The target is the bacterial transcriptional regulator MraZ: MFIGTYYHSLDEKHRVAIPKSFRTELTPGSVITYGLDGCLFLFPSDSWNRLVEKLQTLPLTSKPARDFLRLLTYHASLVDADQLGRTLLPANLLELAHLTKEIVFAGALSRVEIWDKTRYHTYVESLSSQAGELEEALSELGI

The starting design is a 76-residue minibinder: DKVEREFQKMMAAEWALLEKLLAVPDDPATQERAAKRMARKMERQYERFLRKINGGGSEDDDAEDAADLESDDDDQ

Folding the sequences together gives this model.
């Protein structure tokens, strides 16, 4: 189970330290791929293998199924952490998630999400704005 | 901007369908039916995406999309 938010930086070789809190569950064979909302998803090996098994059951004749599989697998990168716990983020993943120097690792229970720091805070602010909109609507009703 | 929003909606629907497929029992016949159902729903999601980016979408389409994702009904 992944929880919490951790801030790390890319080095000049585009490597980033995986948070210590997450490393014990991210065994060899863990995978980073394109996610939702402009972030990357990082799956433990077992979770990734189950995803792949299910994707392989989809009919080869379905173009949208092939395109979804391709999006996830063509850009997938194995986590190959060095002795300092750093993994390489290939250029295609940096581009897909608009990653710059400052990186956020966010626990999402069964997976880890990897965000550009600025985009993460924009996203979090949008969630707070949605809460504020609800609060405003309730106030207009006299609640 | 509209194209990106609709693509993200389609992506989210595709992830939701994959999550449903992950929850299907290991029985081979059940797995095969679920995979075919997912593929048909993905075809419909793609068609709705194309329709919306070409100026055809409406609120009724959004409700239909949600109902389709939650449906267990299947054509043979």
């Amino acid at each position: 189970m992944f929880i919490g938010t951790y801030y790390h930086s890319l080095d000049e070789k585009h490597r980033v330290a995986i948070p210590k809190s997450f490393r014990t569950e991210l065994t060899p064979g863990s995978v980073i791929t394109y996610g939702l909302d402009g972030c990357l998803f990082l799956f433990p090996s077992d979770s990734w293998n189950r995803l792949v098994e299910k994707l392989q059951t989809l009919p080869l004749t379905s173009k949208p199924a092939r395109d979804f599989l391709r999006l996830l697998t063509y850009h997938a990168s194995l986590v190959d952490a060095d002795q300092l716990g750093r993994t390489l983020l290939p250029a295609n993943l940096l581009e897909l998630a608009h990653l710059t120097k400052e990186i956020v690792f966010a626990g999402a229970l069964s997976r880890v999400e990897i965000w550009d720091k600025t985009r993460y805070h924009t996203y979090v602010e949008s969630l707070s704005s949605q809460a504020g909109e609800l609060e405003e609507a309730l106030s207009e009703l006299g609640i | 901007d509209k194209v990106e929003r609709e693509f993200q909606k389609m992506m989210a629907a595709e992830w939701a369908l994959l999550e449903k497929l992950l929850a299907v029992p290991d029985d081979p016949a059940t797995q095969e039916r679920a995979a075919k159902r997912m593929a048909r729903k993905m075809e419909r999601q793609y068609e709705r995406f194309l329709r919306k980016i070409n100026g055809g979408g409406s609120e009724d389409d959004d409700a239909e999309d949600a109902a389709d994702l939650e449906s267990d009904d299947d054509d043979q």

Two binder helices cover a hydrophobic patch of MraZ formed by strand residues Tyr34, Leu36, Phe41 and Phe43 and helix residues Leu51, Leu55, Phe68, Leu71 and Leu72. The site also takes in the target's Lys54 and the loop leading to Pro64. All structures here are models, and whether a substitution helps, harms or preserves binding is computed, not measured. Each design is made from the best one so far, called the parent, and compared with it.

Design 1. Binder Met11 rests against target Tyr34, Phe68 and Leu71. What does Met11Leu do to binding?

Prediction: It strengthens binding, and this design becomes the parent. Leucine keeps those contacts and adds target Leu36, so a branched, less flexible side chain probably fits this patch better.

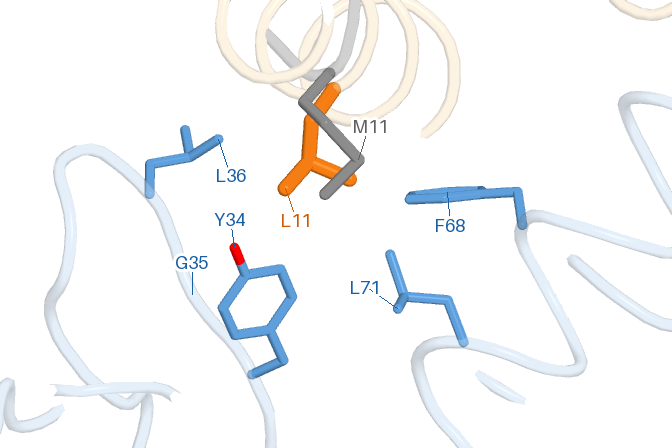
Met11Leu beside target Tyr34, Leu36, Phe68 and Leu71, with the old side chain gray, the new one orange and target residues blue. Throughout, dashed lines are the polar contacts of just the one model drawn; a bond that most other predictions lack is treated as absent in the text.

Design 2. Binder Trp15 nestles among target Leu36, Phe41, Phe43, Leu51, Phe68 and Leu72, while Gln31 hydrogen-bonds to target Lys54. Is Trp15Asp with Gln31Asp an upgrade over the parent?

Prediction: No, it's a steep downgrade, with no reliable bound model. Placing a charge in the hydrophobic patch is the likely cause, though neither substitution is tested alone.

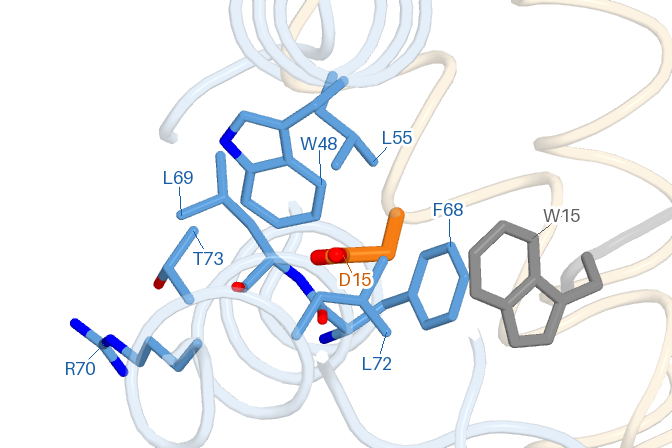
Trp15Asp, overlaid on the parent's pose, near target Leu55, Phe68 and Leu72.

Design 3. Binder Leu22 touches target Leu51 and Lys54, Met38 grazes target Leu58, and Met42 meets target Leu58, Ala65 and Phe68. Would Leu22Ala, Met38Ser and Met42Gly strengthen the grip?

Prediction: No, they weaken it greatly, leaving the binder's placement uncertain. Smaller side chains presumably give up hydrophobic packing, and glycine may loosen the helix.

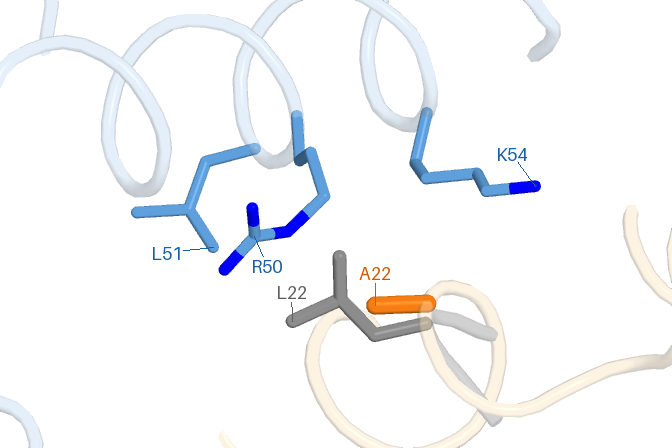
Leu22Ala, overlaid on the parent's pose, with target Arg50, Leu51 and Lys54.

Design 4. Binder Glu43 and Tyr46 lie against target Pro64, while Asp1 has no lasting contact. Is binding enhanced by Asp1Ser, Glu43Asp and Tyr46Glu?

Prediction: No, it is diminished. Both Pro64 contacts survive, but binder Glu46 sits near target Asp67, and the two negative charges may repel.

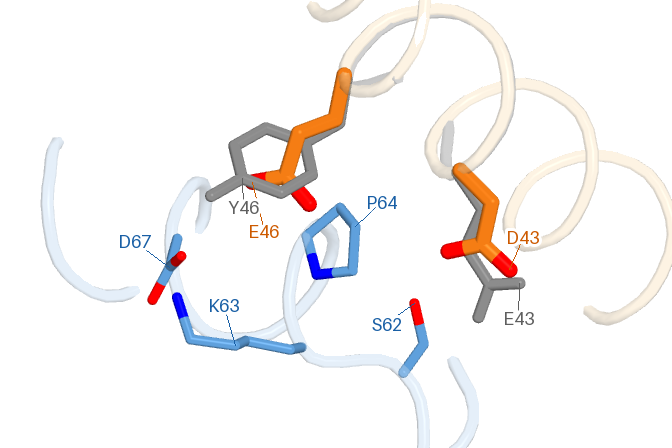
Tyr46Glu and Glu43Asp with target Ser62, Lys63, Pro64 and Asp67.

Design 5. The parent's Tyr46 still touches target Pro64. True or false: Tyr46Glu alone would boost affinity?

Prediction: False; affinity falls sharply. Glutamate again touches Pro64 and approaches target Asp67, suggesting repulsion that nothing offsets in this parent. The contacts don't explain why it fares worse alone.

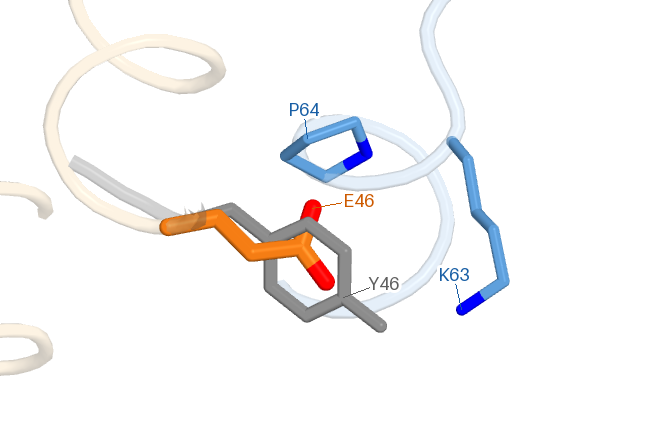
Tyr46Glu beside target Lys63 and Pro64.

Design 6. Binder Phe7 brushes target Tyr34 and Leu71, Ala39 rests on target Pro59, and Glu19 has no steady partner. Would you keep or drop the design with Phe7Arg, Glu19Asp and Ala39Tyr?

Prediction: Drop it; binding suffers badly, and no dependable complex emerges. Tyrosine may crowd the target's loop, or arginine may suit the hydrophobic edge poorly.

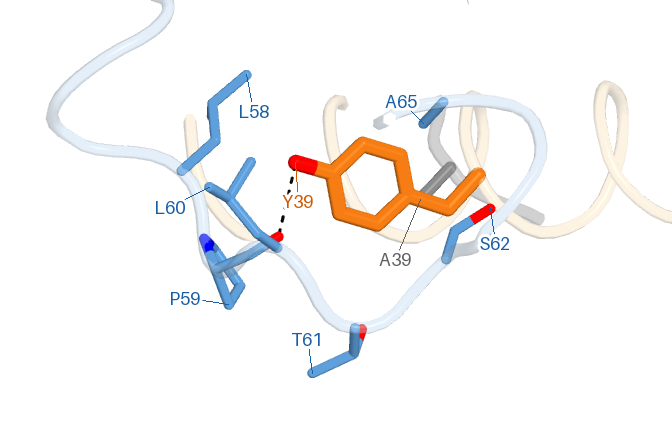
Ala39Tyr with target Leu58, Pro59 and Ser62.

Design 7. Binder Leu22 contacts target Leu51 and Lys54, Asp26 forms a salt bridge with that lysine, and Glu43 touches target Pro64. What do Leu22Val, Asp26Glu and Glu43Gln do to binding?

Prediction: They weaken it severely. There is no trustworthy pose to explain why, but valine's shorter reach and lower helix preference may contribute.

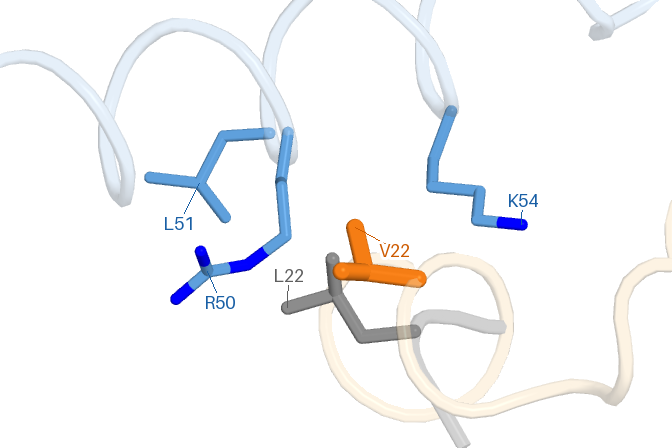
Leu22Val, overlaid on the parent's pose, near target Arg50, Leu51 and Lys54.

Design 8. Binder Ala35 sits against target Thr57 and Leu58, and Tyr46 against target Pro64. Is Ala35Val with Tyr46Trp an upgrade?

Prediction: No, it's a large downgrade, and the bound arrangement is unclear. Both substitutions add bulk, which may push the binder's second helix off the target.

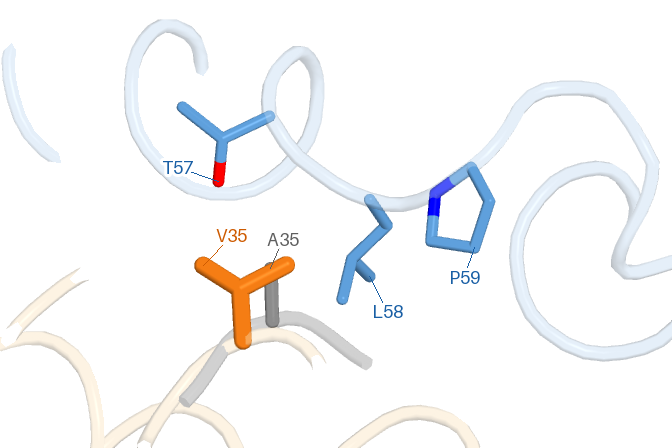
Ala35Val beside target Thr57, Leu58 and Pro59.

Design 9. Binder Gln8 hydrogen-bonds to target Tyr34; Leu11 touches target Tyr34, Leu36, Phe68 and Leu71; and Leu22 meets target Leu51 and Lys54. Would Gln8Lys, Leu11Ile and Leu22Trp tighten the grip?

Prediction: No, they loosen it greatly, and the binder cannot be placed with confidence. A lost hydrogen bond, altered branching or an oversized ring could each be responsible.

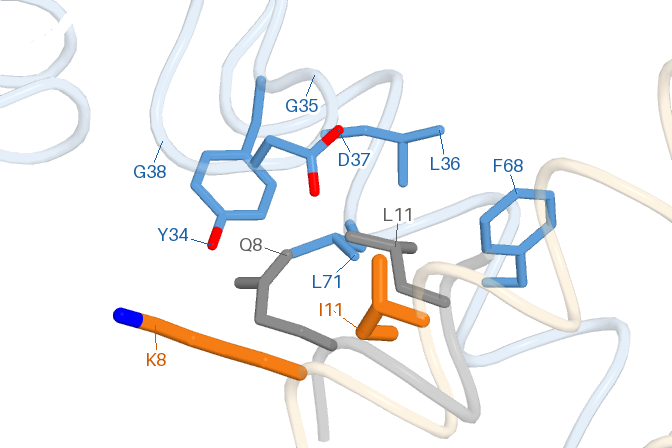
Leu11Ile and Gln8Lys with target Tyr34, Leu36, Asp37, Phe68 and Leu71.

Design 10. Binder Glu14 lies against target Phe68, while Ala13 makes no steady contact. Is binding enhanced by Ala13Phe with Glu14Tyr?

Prediction: Yes, it is enhanced, and both substitutions pass into the new parent. Tyr14 touches target Pro64 as well as Phe68, a nonpolar surface that plausibly prefers a ring to a charge. Binder Gln8 gains a hydrogen bond to the target's Asp37 backbone, and Glu43 gains one to target Ser62. Phe13 has no steady partner, although an indirect contribution remains possible.

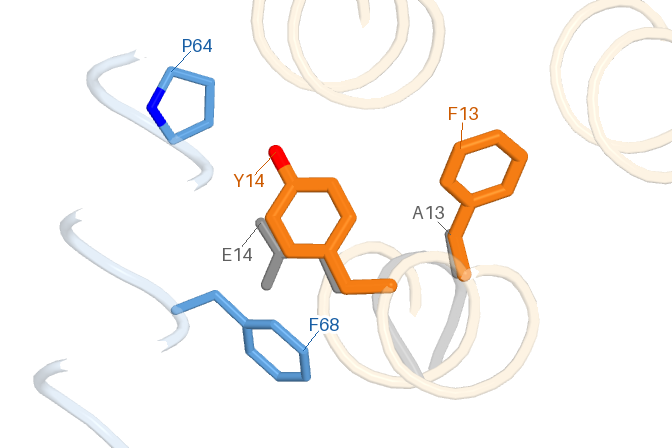
Glu14Tyr and Ala13Phe with target Pro64 and Phe68.

Design 11. Binder Met42 now fits against target Pro64, Ala65 and Phe68. True or false: Met42Trp would boost affinity?

Prediction: False; affinity drops steeply. Tryptophan keeps those partners and adds target Leu58, so the contacts don't account for the loss. A rigid ring may fit poorly where methionine can bend.

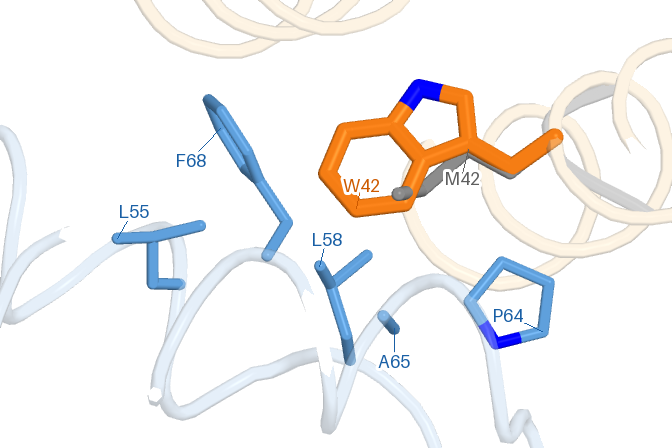
Met42Trp among target Leu58, Pro64, Ala65 and Phe68.

Design 12. Binder Leu18 touches target Leu51 and Leu55, and Leu21 leans on target Lys54. Would you keep or drop Leu18Phe with Leu21Ile?

Prediction: Drop it; binding suffers heavily. Phe18 additionally reaches target Leu58 and Phe68, and Ile21 stays on Lys54, but binder Leu22 loses target Leu51. The new shapes may disturb neighboring packing.

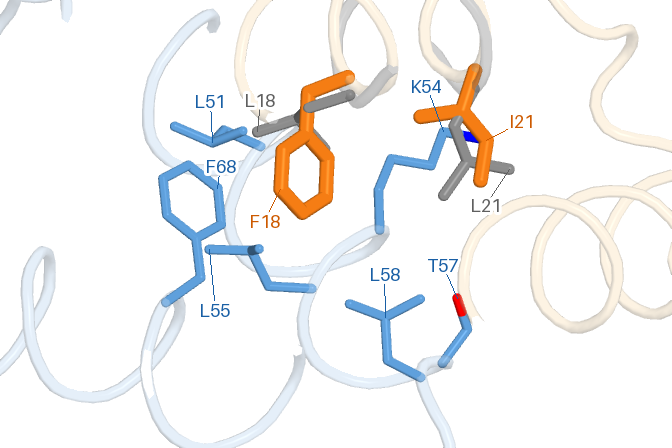
Leu18Phe and Leu21Ile with target Leu51, Lys54, Leu55, Leu58 and Phe68.

Design 13. Binder Leu22 now contacts target Arg50, Leu51 and Lys54, and Tyr46 touches target Pro64. What do Leu22Arg and Tyr46Ala do to binding?

Prediction: They weaken it greatly. Ala46 still touches Pro64, but Arg22 retains only Leu51, and the hydrogen bonds to target Asp37 and Ser62 disappear. Arginine may be unwelcome beside the target's positive Arg50 and Lys54.

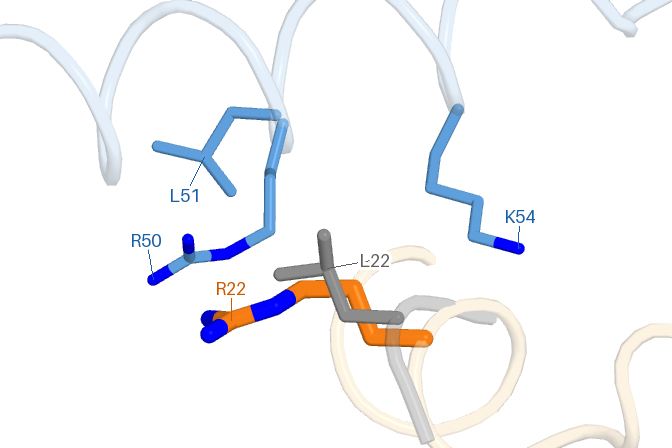
Leu22Arg beside target Arg50, Leu51 and Lys54.

Design 14. Binder Tyr46 rests on target Pro64, while binder Lys36 and Asp65 have no steady target contacts. Is the combination of Lys36Arg, Tyr46Glu and Asp65Ala an upgrade?

Prediction: Yes, it's an upgrade, and all three carry forward. Glu46 remains on Pro64 and near target Asp67, but now forms a salt bridge with target Lys63, which may offset the repulsion. The other two positions still make no steady contact. Because Tyr46Glu hurts in the earlier parent, the gain may depend on its companions or on the changed background.

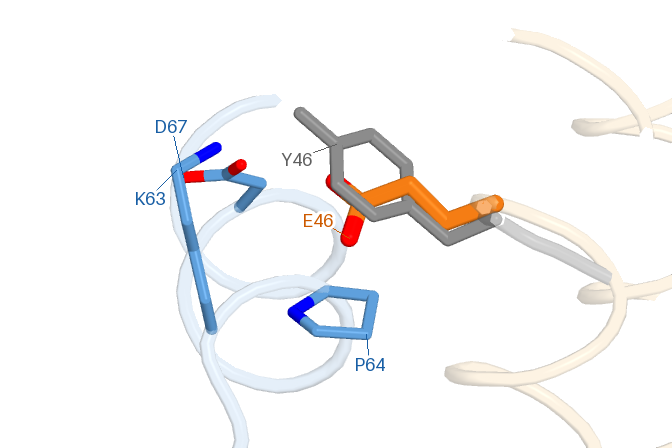
Tyr46Glu with target Lys63, Pro64 and Asp67.

Design 15. Binder Glu4 skims target Tyr34, Leu18 meets target Leu51 and Leu55, and Gln31 hydrogen-bonds to target Lys54. Would Glu4Ser, Leu18Ile and Gln31Tyr strengthen the grip?

Prediction: No, they weaken it sharply. Ser4 has no steady contact, Ile18 keeps leucine's partners, and Tyr31 hydrogen-bonds to target Thr57 and the Lys54 backbone. However, binder Leu22 loses target Leu51 and Ala35 loses target Thr57, so disrupted packing may outweigh the new bonds.

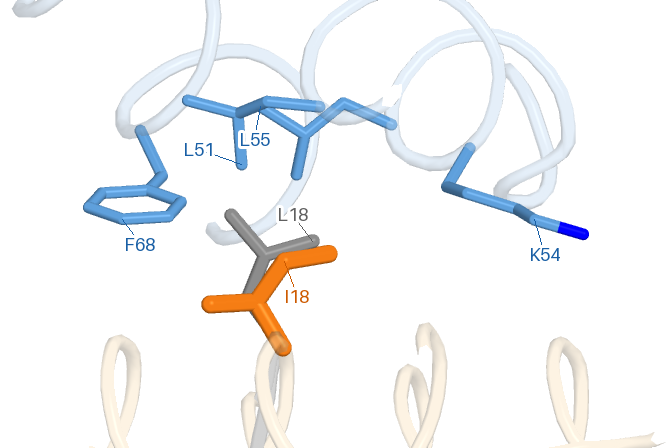
Leu18Ile near target Leu51, Lys54, Leu55 and Phe68.

Design 16. Binder Tyr14 spans target Pro64 and Phe68. Is binding enhanced by Tyr14Met?

Prediction: No, it is diminished. Methionine keeps Phe68 but loses Pro64, and contacts shift around binder Met38 and Met42. This single substitution suggests that the tyrosine itself is useful.

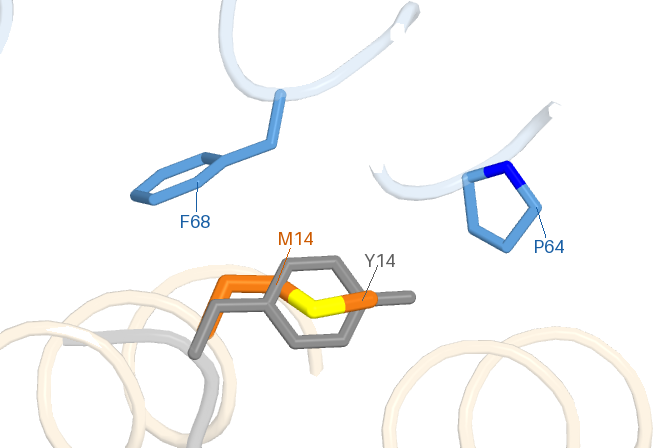
Tyr14Met beside target Pro64 and Phe68.

Design 17. Binder Trp15 contacts target Leu36, Phe41, Phe43, Leu51, Phe68 and Leu72, and Asp26 pairs with target Lys54. True or false: Trp15Phe with Asp26Glu would boost affinity?

Prediction: False; affinity stays about level, and the parent is retained. Phe15 loses Phe43 and Leu51 but holds the rest, while Glu26 preserves the salt bridge. A smaller aromatic ring appears adequate in this pairing.

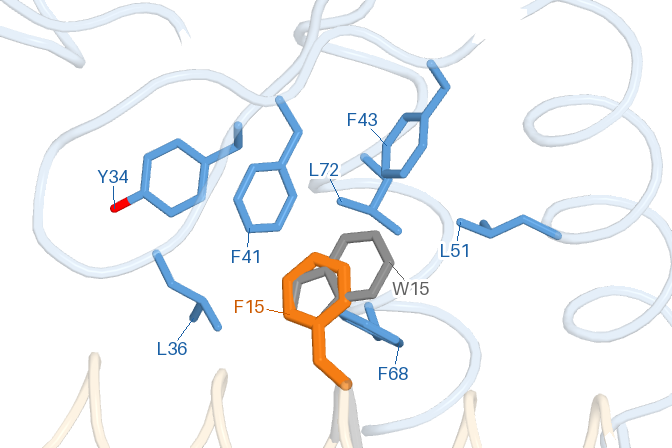
Trp15Phe among target Leu36, Phe41, Phe43, Leu51, Phe68 and Leu72.

Design 14 is the best overall and is predicted to bind far better than the start. It carries Met11Leu, Ala13Phe, Glu14Tyr, Lys36Arg, Tyr46Glu and Asp65Ala.

Its sequence is: DKVEREFQKMLAFYWALLEKLLAVPDDPATQERAARRMARKMERQEERFLRKINGGGSEDDDAEAAADLESDDDDQ

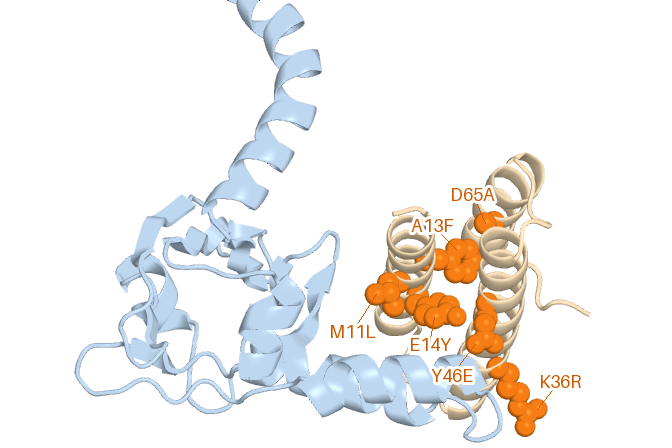
The final complex, with MraZ pale blue, the binder pale orange and side chains that differ from the start as orange spheres.

Against MraZ, the predictions favor a hydrophobic face on the binder's first helix: leucine at 11, tyrosine at 14 to span target Pro64 and Phe68, and an aromatic ring at 15. They also favor retaining leucines at 18, 21 and 22, small residues at 35 and 39, and methionines at 38 and 42, although of these only position 42 is tested alone.

Around that core, the best model pairs binder Gln8 with target Tyr34 and the Asp37 backbone, and binder Asp26 and Gln31 with target Lys54. Glutamate at 46 lies near target Asp67 and accompanies a predicted gain only where it also reaches target Lys63. The predictions disfavor designs that put charge at 15 or 22, strip away hydrophobic side chains, or add bulk at 18, 35, 39 or 42, even when the larger residue touches more of the target.